# Changes to a two-helix minibinder against ribosomal protein uS9

## The sequences and the site

The target was the small ribosomal subunit protein uS9, a strongly basic protein that contacts ribosomal RNA; the sequence used may be one domain of it.

Target sequence: MKEVIDTVGRRKTSVARVFMSPGKGKIVVNKLPVEEYFKDEFKRSQALKPLAVAEKQNDFDITINVKGGGLTGQSGAVSLAIARALVEFDESIRAALRPDRLLTRDPRMVERKKYGKKKARKSFQFSKR

Starting binder, 63 residues: ETDLERLLRFIRMLLPEYEEAVEEGASEEEQRELLRVMMEMIPEEVPDFIRRVREKMREERHQ

Predicted complex (target, then binder):
């Protein structure tokens, strides 16, 4: 297993970098306990939802650096970064996260862009690589 | 894994996020804000070696 996993998540102009390693469930955001940074329990639960869904709340120590936007966007960025870290740790976790769309940056942004429904051809096209 | 490799890994993670925001139609203001956020994060995510190099360069540029 990888000893430390680092991932990134973005929601609008909020960007989160996550460093995850095996541990006891200690979560630090911007050098503060997660309860101090995300004081609103709803936003905190949204940020940490991938851990709850994967039932890994006590399996890792996680250090998070997040910047930009407001706390709502940051909670989304953090959630995505954690979800990506969990999948990198154990690919089978992907199936558990998919029903709640925790690996999708922002379902509203995708739907807002509409052209996302014109699958593949446009996104495949020549902006590639 | 060296400090440089960790820095490059971070930059490689950031570039697709920036490109995707542009492709999704982020306004020029949103693009500048996103880039500003990313540039602020890069120094803080740099391991000690790269951080020391950037601190020396920053001192010389900002004096």
């Amino acid at each position: 297993m990888k000893e430390v996993i680092d991932t990134v998540g973005r929601r609008k102009t909020s960007v989160a970098r996550v460093f995850m390693s095996p541990g006891k469930g200690k979560i630090v955001v911007n050098k503060l306990p997660v309860e101090e940074y995300f004081k609103d329990e709803f936003k905190r639960s949204q940020a940490l939802k991938p851990l709850a869904v994967a039932e890994k709340q006590n399996d890792f120590d996680i250090t998070i650096n997040v910047k930009g936007g407001g706390l709502t966007g940051q909670s989304g960025a953090v959630s995505l970064a954690i979800a990506r870290a969990l999948v990198e740790f154990d690919e089978s976790i992907r199936a558990a996260l998919r029903p709640d769309r925790l690996l999708t940056r922002d379902p509203r942004m995708v739907e807002r862009k509409k052209y996302g429904k014109k699958k593949a051809r446009k996104s495949f096209q020549f902006s590639k690589r | 894994e060296t400090d440089l490799e960790r820095l490059l890994r971070f930059i490689r993670m950031l570039l697709p996020e920036y490109e995707e925001a542009v492709e999704e139609g982020a306004s020029e203001e949103e693009q500048r804000e996103l880039l500003r956020v990313m540039m602020e994060m890069i120094p803080e995510e740099v391991p000690d070696f790269i951080r020391r190099v950037r601190e020396k360069m920053r001192e010389e540029r900002h004096q």

Every structure and every verdict on binding below was computed by a model, and none was measured in a laboratory.

The starting binder was modelled with two helices against the target's strands and nearby loops. On helix 1, binder Glu17 paired with target Arg10, Arg84 and Arg105, Glu20 with Arg105, and Glu24 with Arg10. Binder Arg9 paired with target Asp6, while Phe10 and Met13 lay against the strand around Val8. On helix 2, binder Leu34, Val37, Met38 and Met41 covered target Thr13, Val15 and Lys67, and Glu44 and Glu45 met Lys67, Asn65 and Arg17. The site therefore combined a basic rim with a small nonpolar centre. In each trial, changes were made to the parent sequence, meaning the best design so far.

## Trial 1: glutamate 23 to leucine

Binder Glu23, near the end of helix 1, had no lasting contact with the target. The change replaced an acid with a nonpolar side chain. In our computational screen, glutamate 23 to leucine was predicted to weaken binding, and by a large margin. The parent sequence was kept. The model could not place the variant reliably, so no contacts could be read for Leu23, and the parent's contacts do not explain the loss.

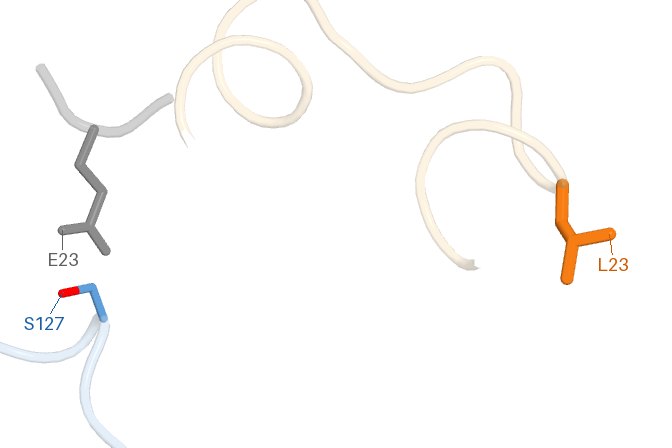
Close-up of glutamate 23 to leucine, with the variant laid onto the earlier design's pose; the old side chain is gray, the new one orange and target Ser127 blue. Each close-up shows one of several predicted models, with close polar atoms joined by dashes; the text goes by what most predictions agree on, which may be fewer bonds.

## Trial 2: leucine 7 to phenylalanine

Binder Leu7, early in helix 1, made no lasting contact with the target. The change kept the position nonpolar but added an aromatic ring. Summary line: leucine 7 to phenylalanine and predicted binding to the target. Direction: none. The parent sequence was kept. Phe7 also stayed clear of the target. Elsewhere, binder Glu17 lost its salt bridge with target Arg105, without a visible cost in the prediction.

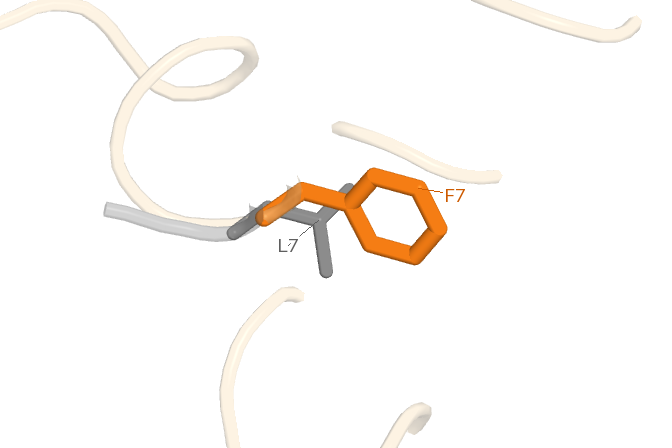
Close-up of leucine 7 to phenylalanine; no target residue is close enough to be drawn.

## Trial 3: glutamate 45 to proline

Binder Glu45, on helix 2, formed a salt bridge with target Arg17, hydrogen-bonded to Asn65 and lay against Arg17, Phe19 and Asn65. Proline offered neither the charge nor the length. All told, the glutamate 45 to proline variant was predicted to bind the target no differently. The parent sequence was kept. Pro45 held none of the old contacts, and neighbouring Glu44 lost its links to target Asn65 and Lys67. This suggests that these contacts contributed little to the predicted binding.

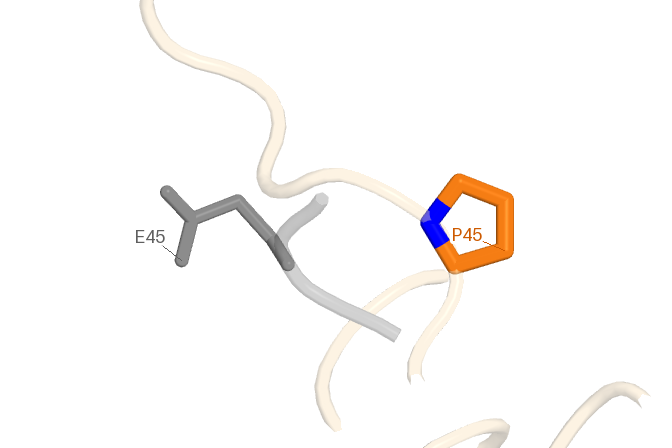
Close-up of glutamate 45 to proline, with the old binder laid onto the new pose; no target residue is close enough to be drawn.

## Trial 4: glutamate 30 to glutamine

Binder Glu30, at the start of helix 2, only grazed target Thr13. The change removed its charge and kept its size. It was the glutamate 30 to glutamine variant whose binding to the target was assessed here, and that predicted binding was on par with that of the parent sequence, which was kept. Gln30 grazed Thr13 just as before, while binder Glu45 no longer lay against Arg17. Thr13 is uncharged, which probably explains why the lost charge mattered little.

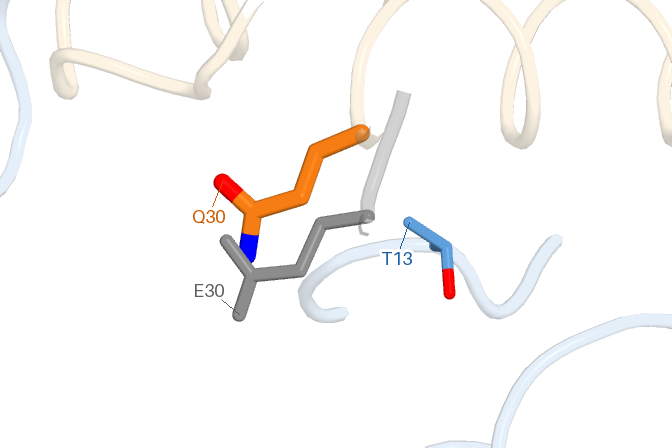
Close-up of glutamate 30 to glutamine, with target Thr13 drawn.

## Trial 5: leucine 14 to lysine

Binder Leu14, on helix 1, lightly touched target Val8 and Val15. The change put a positive charge there. Leucine 14 to lysine vs. the parent sequence (predicted binding): a large advantage to the parent sequence, which was kept. The variant had no reliable pose, so Lys14's contacts are unknown. The likely reason is that a charged side chain suits two valines poorly.

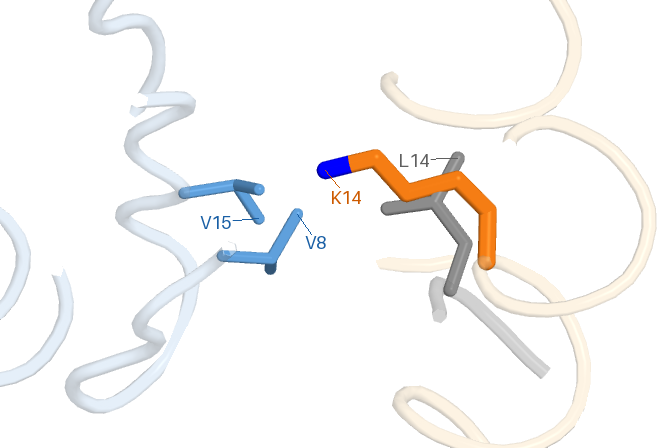
Close-up of leucine 14 to lysine, with the variant laid onto the earlier design's pose and target Val8 and Val15 drawn.

## Trial 6: leucine 34 to lysine, glutamate 44 to lysine and glutamate 45 to glutamine

All three residues lay on helix 2. Binder Leu34 covered target Arg10 and Thr13, Glu44 bridged to Lys67 and hydrogen-bonded to Asn65, and Glu45 bridged to Arg17. The triple variant's predicted binding to the target fell far below that of the parent sequence, which was kept. Its pose was unreliable, so the new contacts are unknown. Two added lysines and two lost acids probably set like charges against a basic surface, but the trial cannot divide the blame.

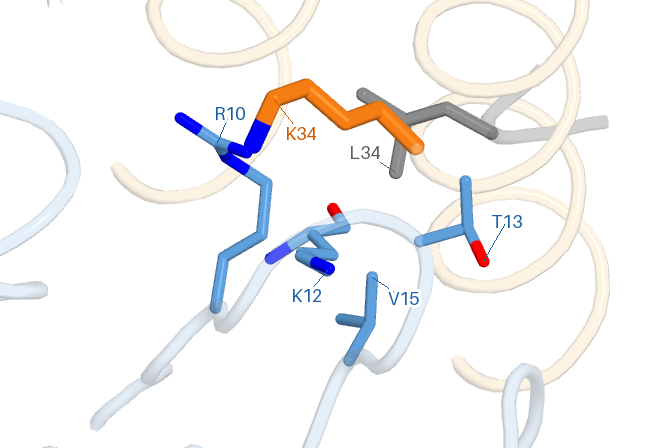
Close-up of leucine 34 to lysine, with the variant laid onto the earlier design's pose and target Arg10, Lys12, Thr13 and Val15 drawn.

## Trial 7: proline 43 to alanine

Binder Pro43, on helix 2, had no lasting contact with the target. Alanine is small and, unlike proline, fits readily within a helix. In our computational screen, proline 43 to alanine was predicted to strengthen binding, and it was carried forward. Ala43 did not touch the target either. Binder Glu24 now lay against target Met109, while Glu45 lost its contacts with Phe19 and Asn65 and its packing against Arg17. These shifts do not account for the gain; an easier helix is one possible reason.

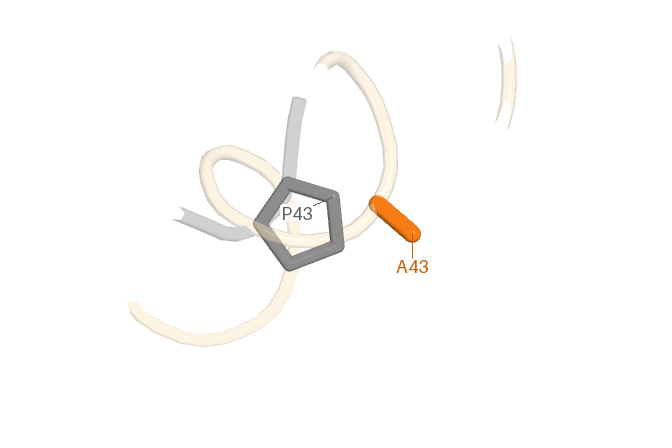
Close-up of proline 43 to alanine; no target residue is close enough to be drawn.

## Trial 8: glutamate 24 to proline

In the new parent sequence, binder Glu24 formed salt bridges with target Arg10 and Arg105 and lay against Met109. Proline could supply no charge. Summary line: glutamate 24 to proline and predicted binding to the target. Direction: downward. The parent sequence was kept. Pro24 held no lasting contact. Binder Glu20 gained a salt bridge with Arg10, which apparently did not make up for the lost polar partner at position 24.

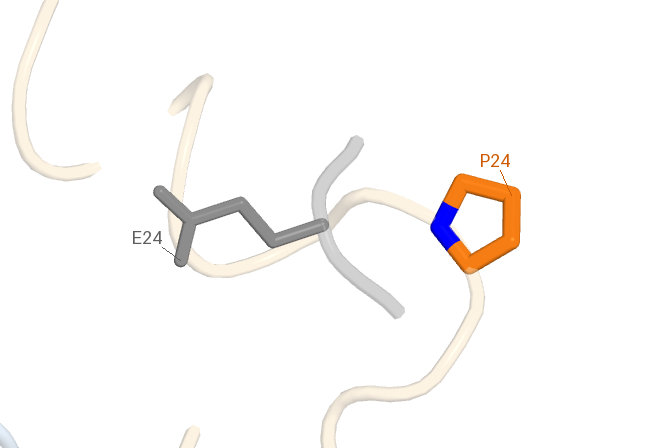
Close-up of glutamate 24 to proline, with the old binder laid onto the new pose; no target residue is close enough to be drawn.

## Trial 9: tyrosine 18 to phenylalanine, arginine 51 to glutamate and glutamate 55 to arginine

None of these three binder residues, one on helix 1 and two on helix 2, had a lasting contact with the target. All told, the triple variant was predicted to bind the target no differently. The parent sequence was kept. The new side chains stayed clear of the target too, in keeping with the flat result, although binder Glu17 lost its salt bridge with Arg105.

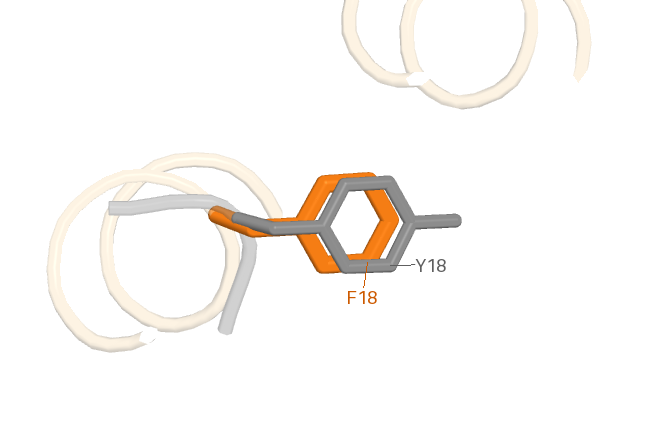
Close-up of tyrosine 18 to phenylalanine; no target residue is close enough to be drawn.

## Trial 10: methionine 13 to tryptophan and methionine 38 to isoleucine

Binder Met13, on helix 1, lay against target Asp6, Thr7 and Val8; Met38, on helix 2, lay against Val15. It was this double variant whose binding to the target was assessed here, and that predicted binding was weaker than that of the parent sequence, which was kept. Trp13 hydrogen-bonded to the backbone of Asp6 and reached Arg84, yet Ile38 lost Val15. That lost nonpolar contact may have contributed, but the two changes were not separated.

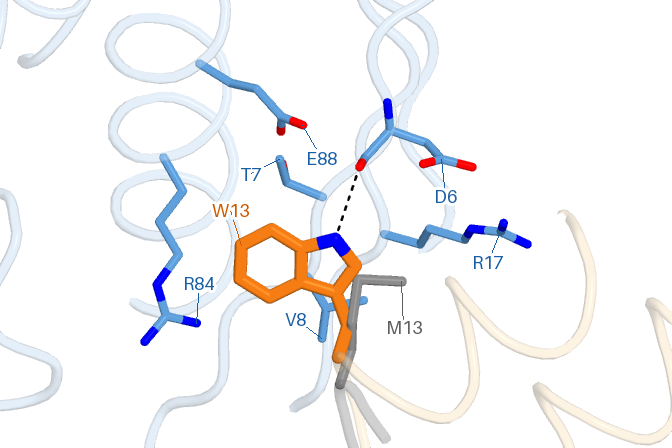
Close-up of methionine 13 to tryptophan, with target Asp6, Thr7, Val8, Arg17, Arg84 and Glu88 drawn.

## Trial 11: tyrosine 18 to phenylalanine and leucine 35 to alanine

Neither binder Tyr18 nor Leu35, on helices 1 and 2, had a lasting contact with the target. Tyrosine 18 to phenylalanine with leucine 35 to alanine vs. the parent sequence (predicted binding): advantage to the variant. Both changes were carried forward. Neither new side chain touched the target, so the contacts leave the gain unexplained, and it belongs to the pair.

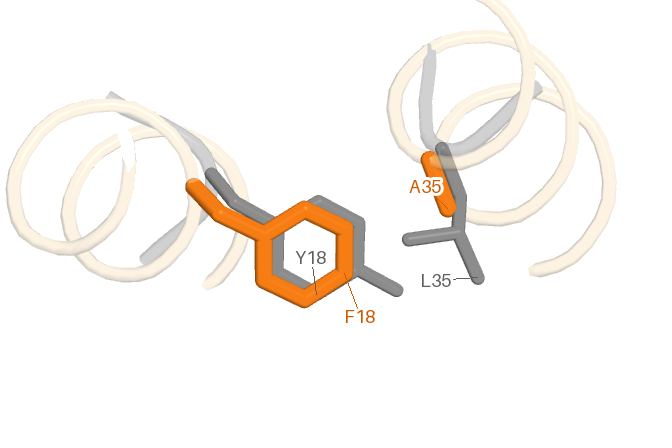
Close-up of tyrosine 18 to phenylalanine and leucine 35 to alanine; no target residue is close enough to be drawn.

## Trial 12: arginine 6 to phenylalanine

Binder Arg6, on helix 1, had no lasting contact with the target. The change exchanged a positive charge for an aromatic ring. The arginine 6 to phenylalanine variant's predicted binding to the target underperformed that of the parent sequence, which was kept. Phe6 gained only faint contacts with target Asp6, Arg17 and Phe19. They do not explain the loss.

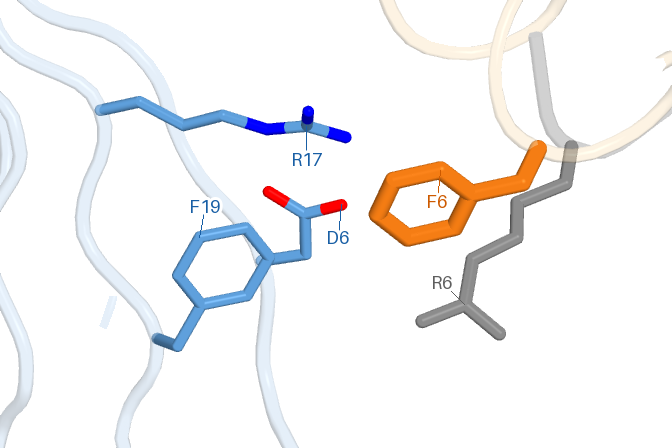
Close-up of arginine 6 to phenylalanine, with target Asp6, Arg17 and Phe19 drawn.

## Trial 13: alanine 21 to threonine, glutamate 24 to leucine and glutamate 33 to aspartate

Binder Ala21 brushed target Arg10, Glu24 bridged to Arg10 and Arg105, and Glu33, on helix 2, lay against Thr13. In our computational screen, this triple change was predicted to weaken binding, and the parent sequence was kept. Thr21 sat more firmly against Arg10, Asp33 hydrogen-bonded to Thr13, and Glu20 gained a bridge to Arg10. Leu24, however, met only Val110. Losing the acid beside two arginines is a plausible reason, though the changes came together.

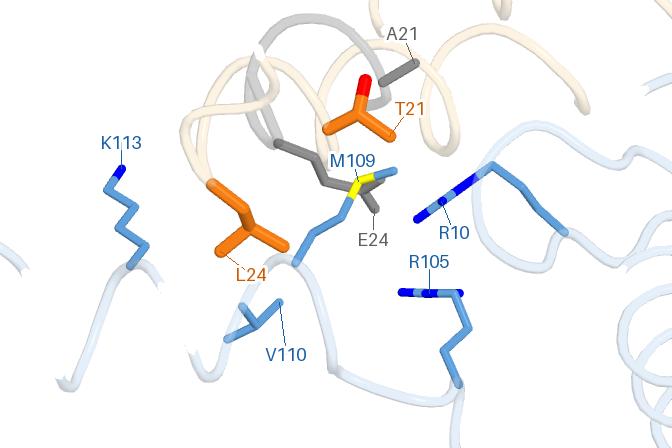
Close-up of glutamate 24 to leucine and alanine 21 to threonine, with target Arg10, Arg105, Met109, Val110 and Lys113 drawn.

## Trial 14: leucine 7 to phenylalanine, proline 16 to glycine and glutamate 20 to alanine

All three binder residues lay on helix 1. Leu7 and Pro16 had no lasting contact with the target, while Glu20 bridged to Arg105. Summary line: this triple change and predicted binding to the target. Direction: upward. All three were carried forward. Ala20 still lay against Arg105 but without the salt bridge. Binder Met13 lost its contact with Asp6, and binder Arg9 no longer sat close to the like-charged Arg17, which may have helped. No single change can be credited.

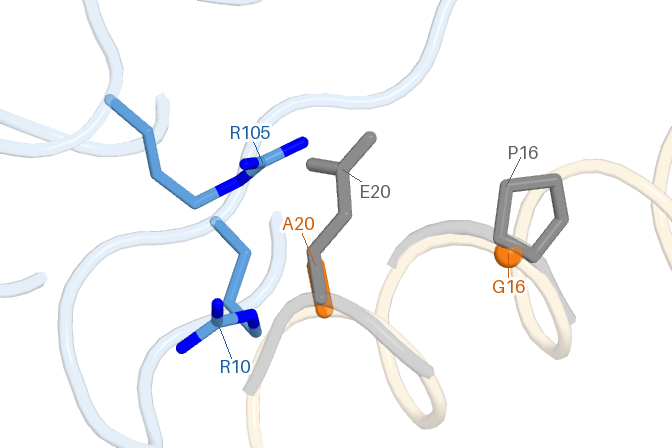
Close-up of glutamate 20 to alanine and proline 16 to glycine, with target Arg10 and Arg105 drawn.

## Trial 15: glutamate 24 to glutamine

Binder Glu24 now bridged to target Arg10 and lay against Met109. Glutamine kept the size and polarity but not the charge. All told, the glutamate 24 to glutamine variant was predicted to bind the target no differently, and the parent sequence was kept. Gln24 hydrogen-bonded to Arg10 and stayed against Met109, though binder Met41 lost Asn65. A polar partner for Arg10 was probably enough here.

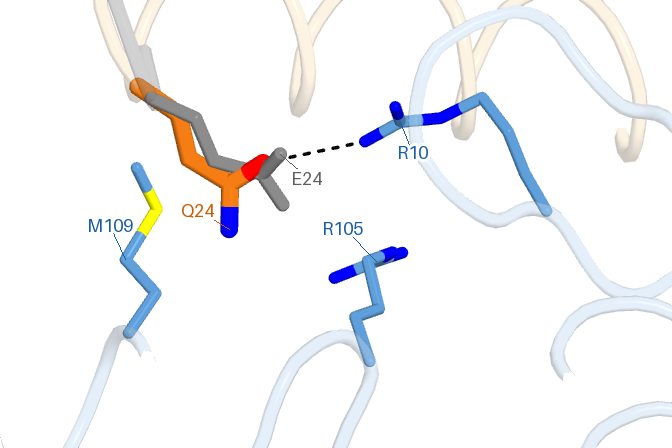
Close-up of glutamate 24 to glutamine, with target Arg10, Arg105 and Met109 drawn.

## Trial 16: aspartate 3 to proline

Binder Asp3, near the start of helix 1, had no lasting contact with the target. The change removed an acid and added a rigid residue. It was the aspartate 3 to proline variant whose binding to the target was assessed here, and that predicted binding was stronger than that of the parent sequence. The change was carried forward. Pro3 did not touch the target, and Met41 lost its contact with Asn65, so the contacts do not explain the gain.

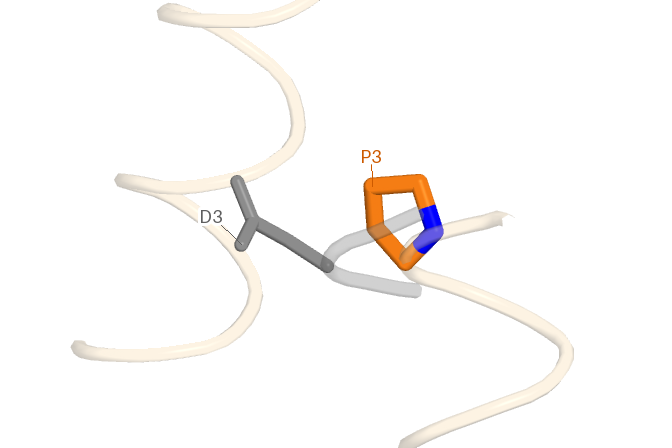
Close-up of aspartate 3 to proline; no target residue is close enough to be drawn.

## The resulting design

The best design overall was the one from trial 16. It carried proline 3, phenylalanine 7, glycine 16, phenylalanine 18, alanine 20, alanine 35 and alanine 43, and its predicted binding was far stronger than that of the starting binder.

Final binder: ETPLERFLRFIRMLLGEFEAAVEEGASEEEQRELARVMMEMIAEEVPDFIRRVREKMREERHQ

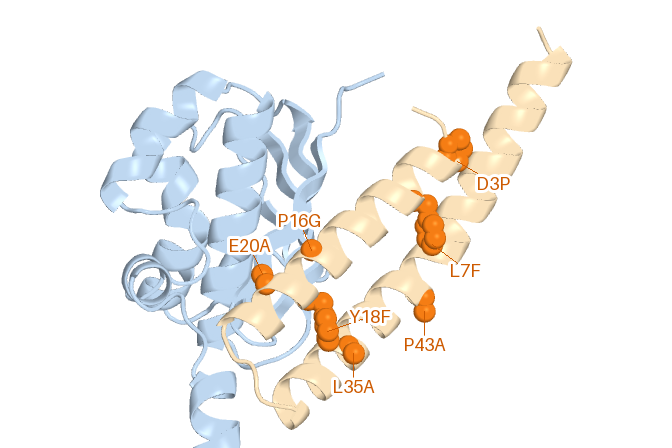
The whole final complex, with the target pale blue, the binder pale orange and the side chains that differ from the start shown as orange spheres.

## What this target wants from a binder

The predictions favor acidic or polar side chains facing the basic rim. In the final model, binder Glu17 met target Arg10, Arg84 and Arg105, Glu24 met Arg10, and Glu44 met Lys67. Position 24 was the best tested: glutamine held its own, proline was worse, and leucine was worse in company with other changes. Not every acid was needed, since proline was tolerated at 45 and alanine at 20 was part of an improved triple. Binder Arg9 suited the one acidic spot, target Asp6.

Between the charges, the predictions favor nonpolar side chains: Phe10, Met13 and Leu14 near target Val8, and Leu34, Val37, Met38 and Met41 around Thr13, Val15 and Lys67. Of the contacts in this section, those of Glu17, Arg9, Phe10, Val37 and Met41 were never tested by substitution, so their importance is inferred from the model alone.

The clearest thing to avoid is lysine at position 14. Lysines at 34 and 44 also look unwise, though they were tried only together and alongside a change at 45. Leucine at 23 and phenylalanine at 6 were unfavorable for reasons the contacts do not show. Finally, positions away from the interface deserve attention: changes at 3 and 43 each improved the prediction without touching the target, as did the pair at 18 and 35.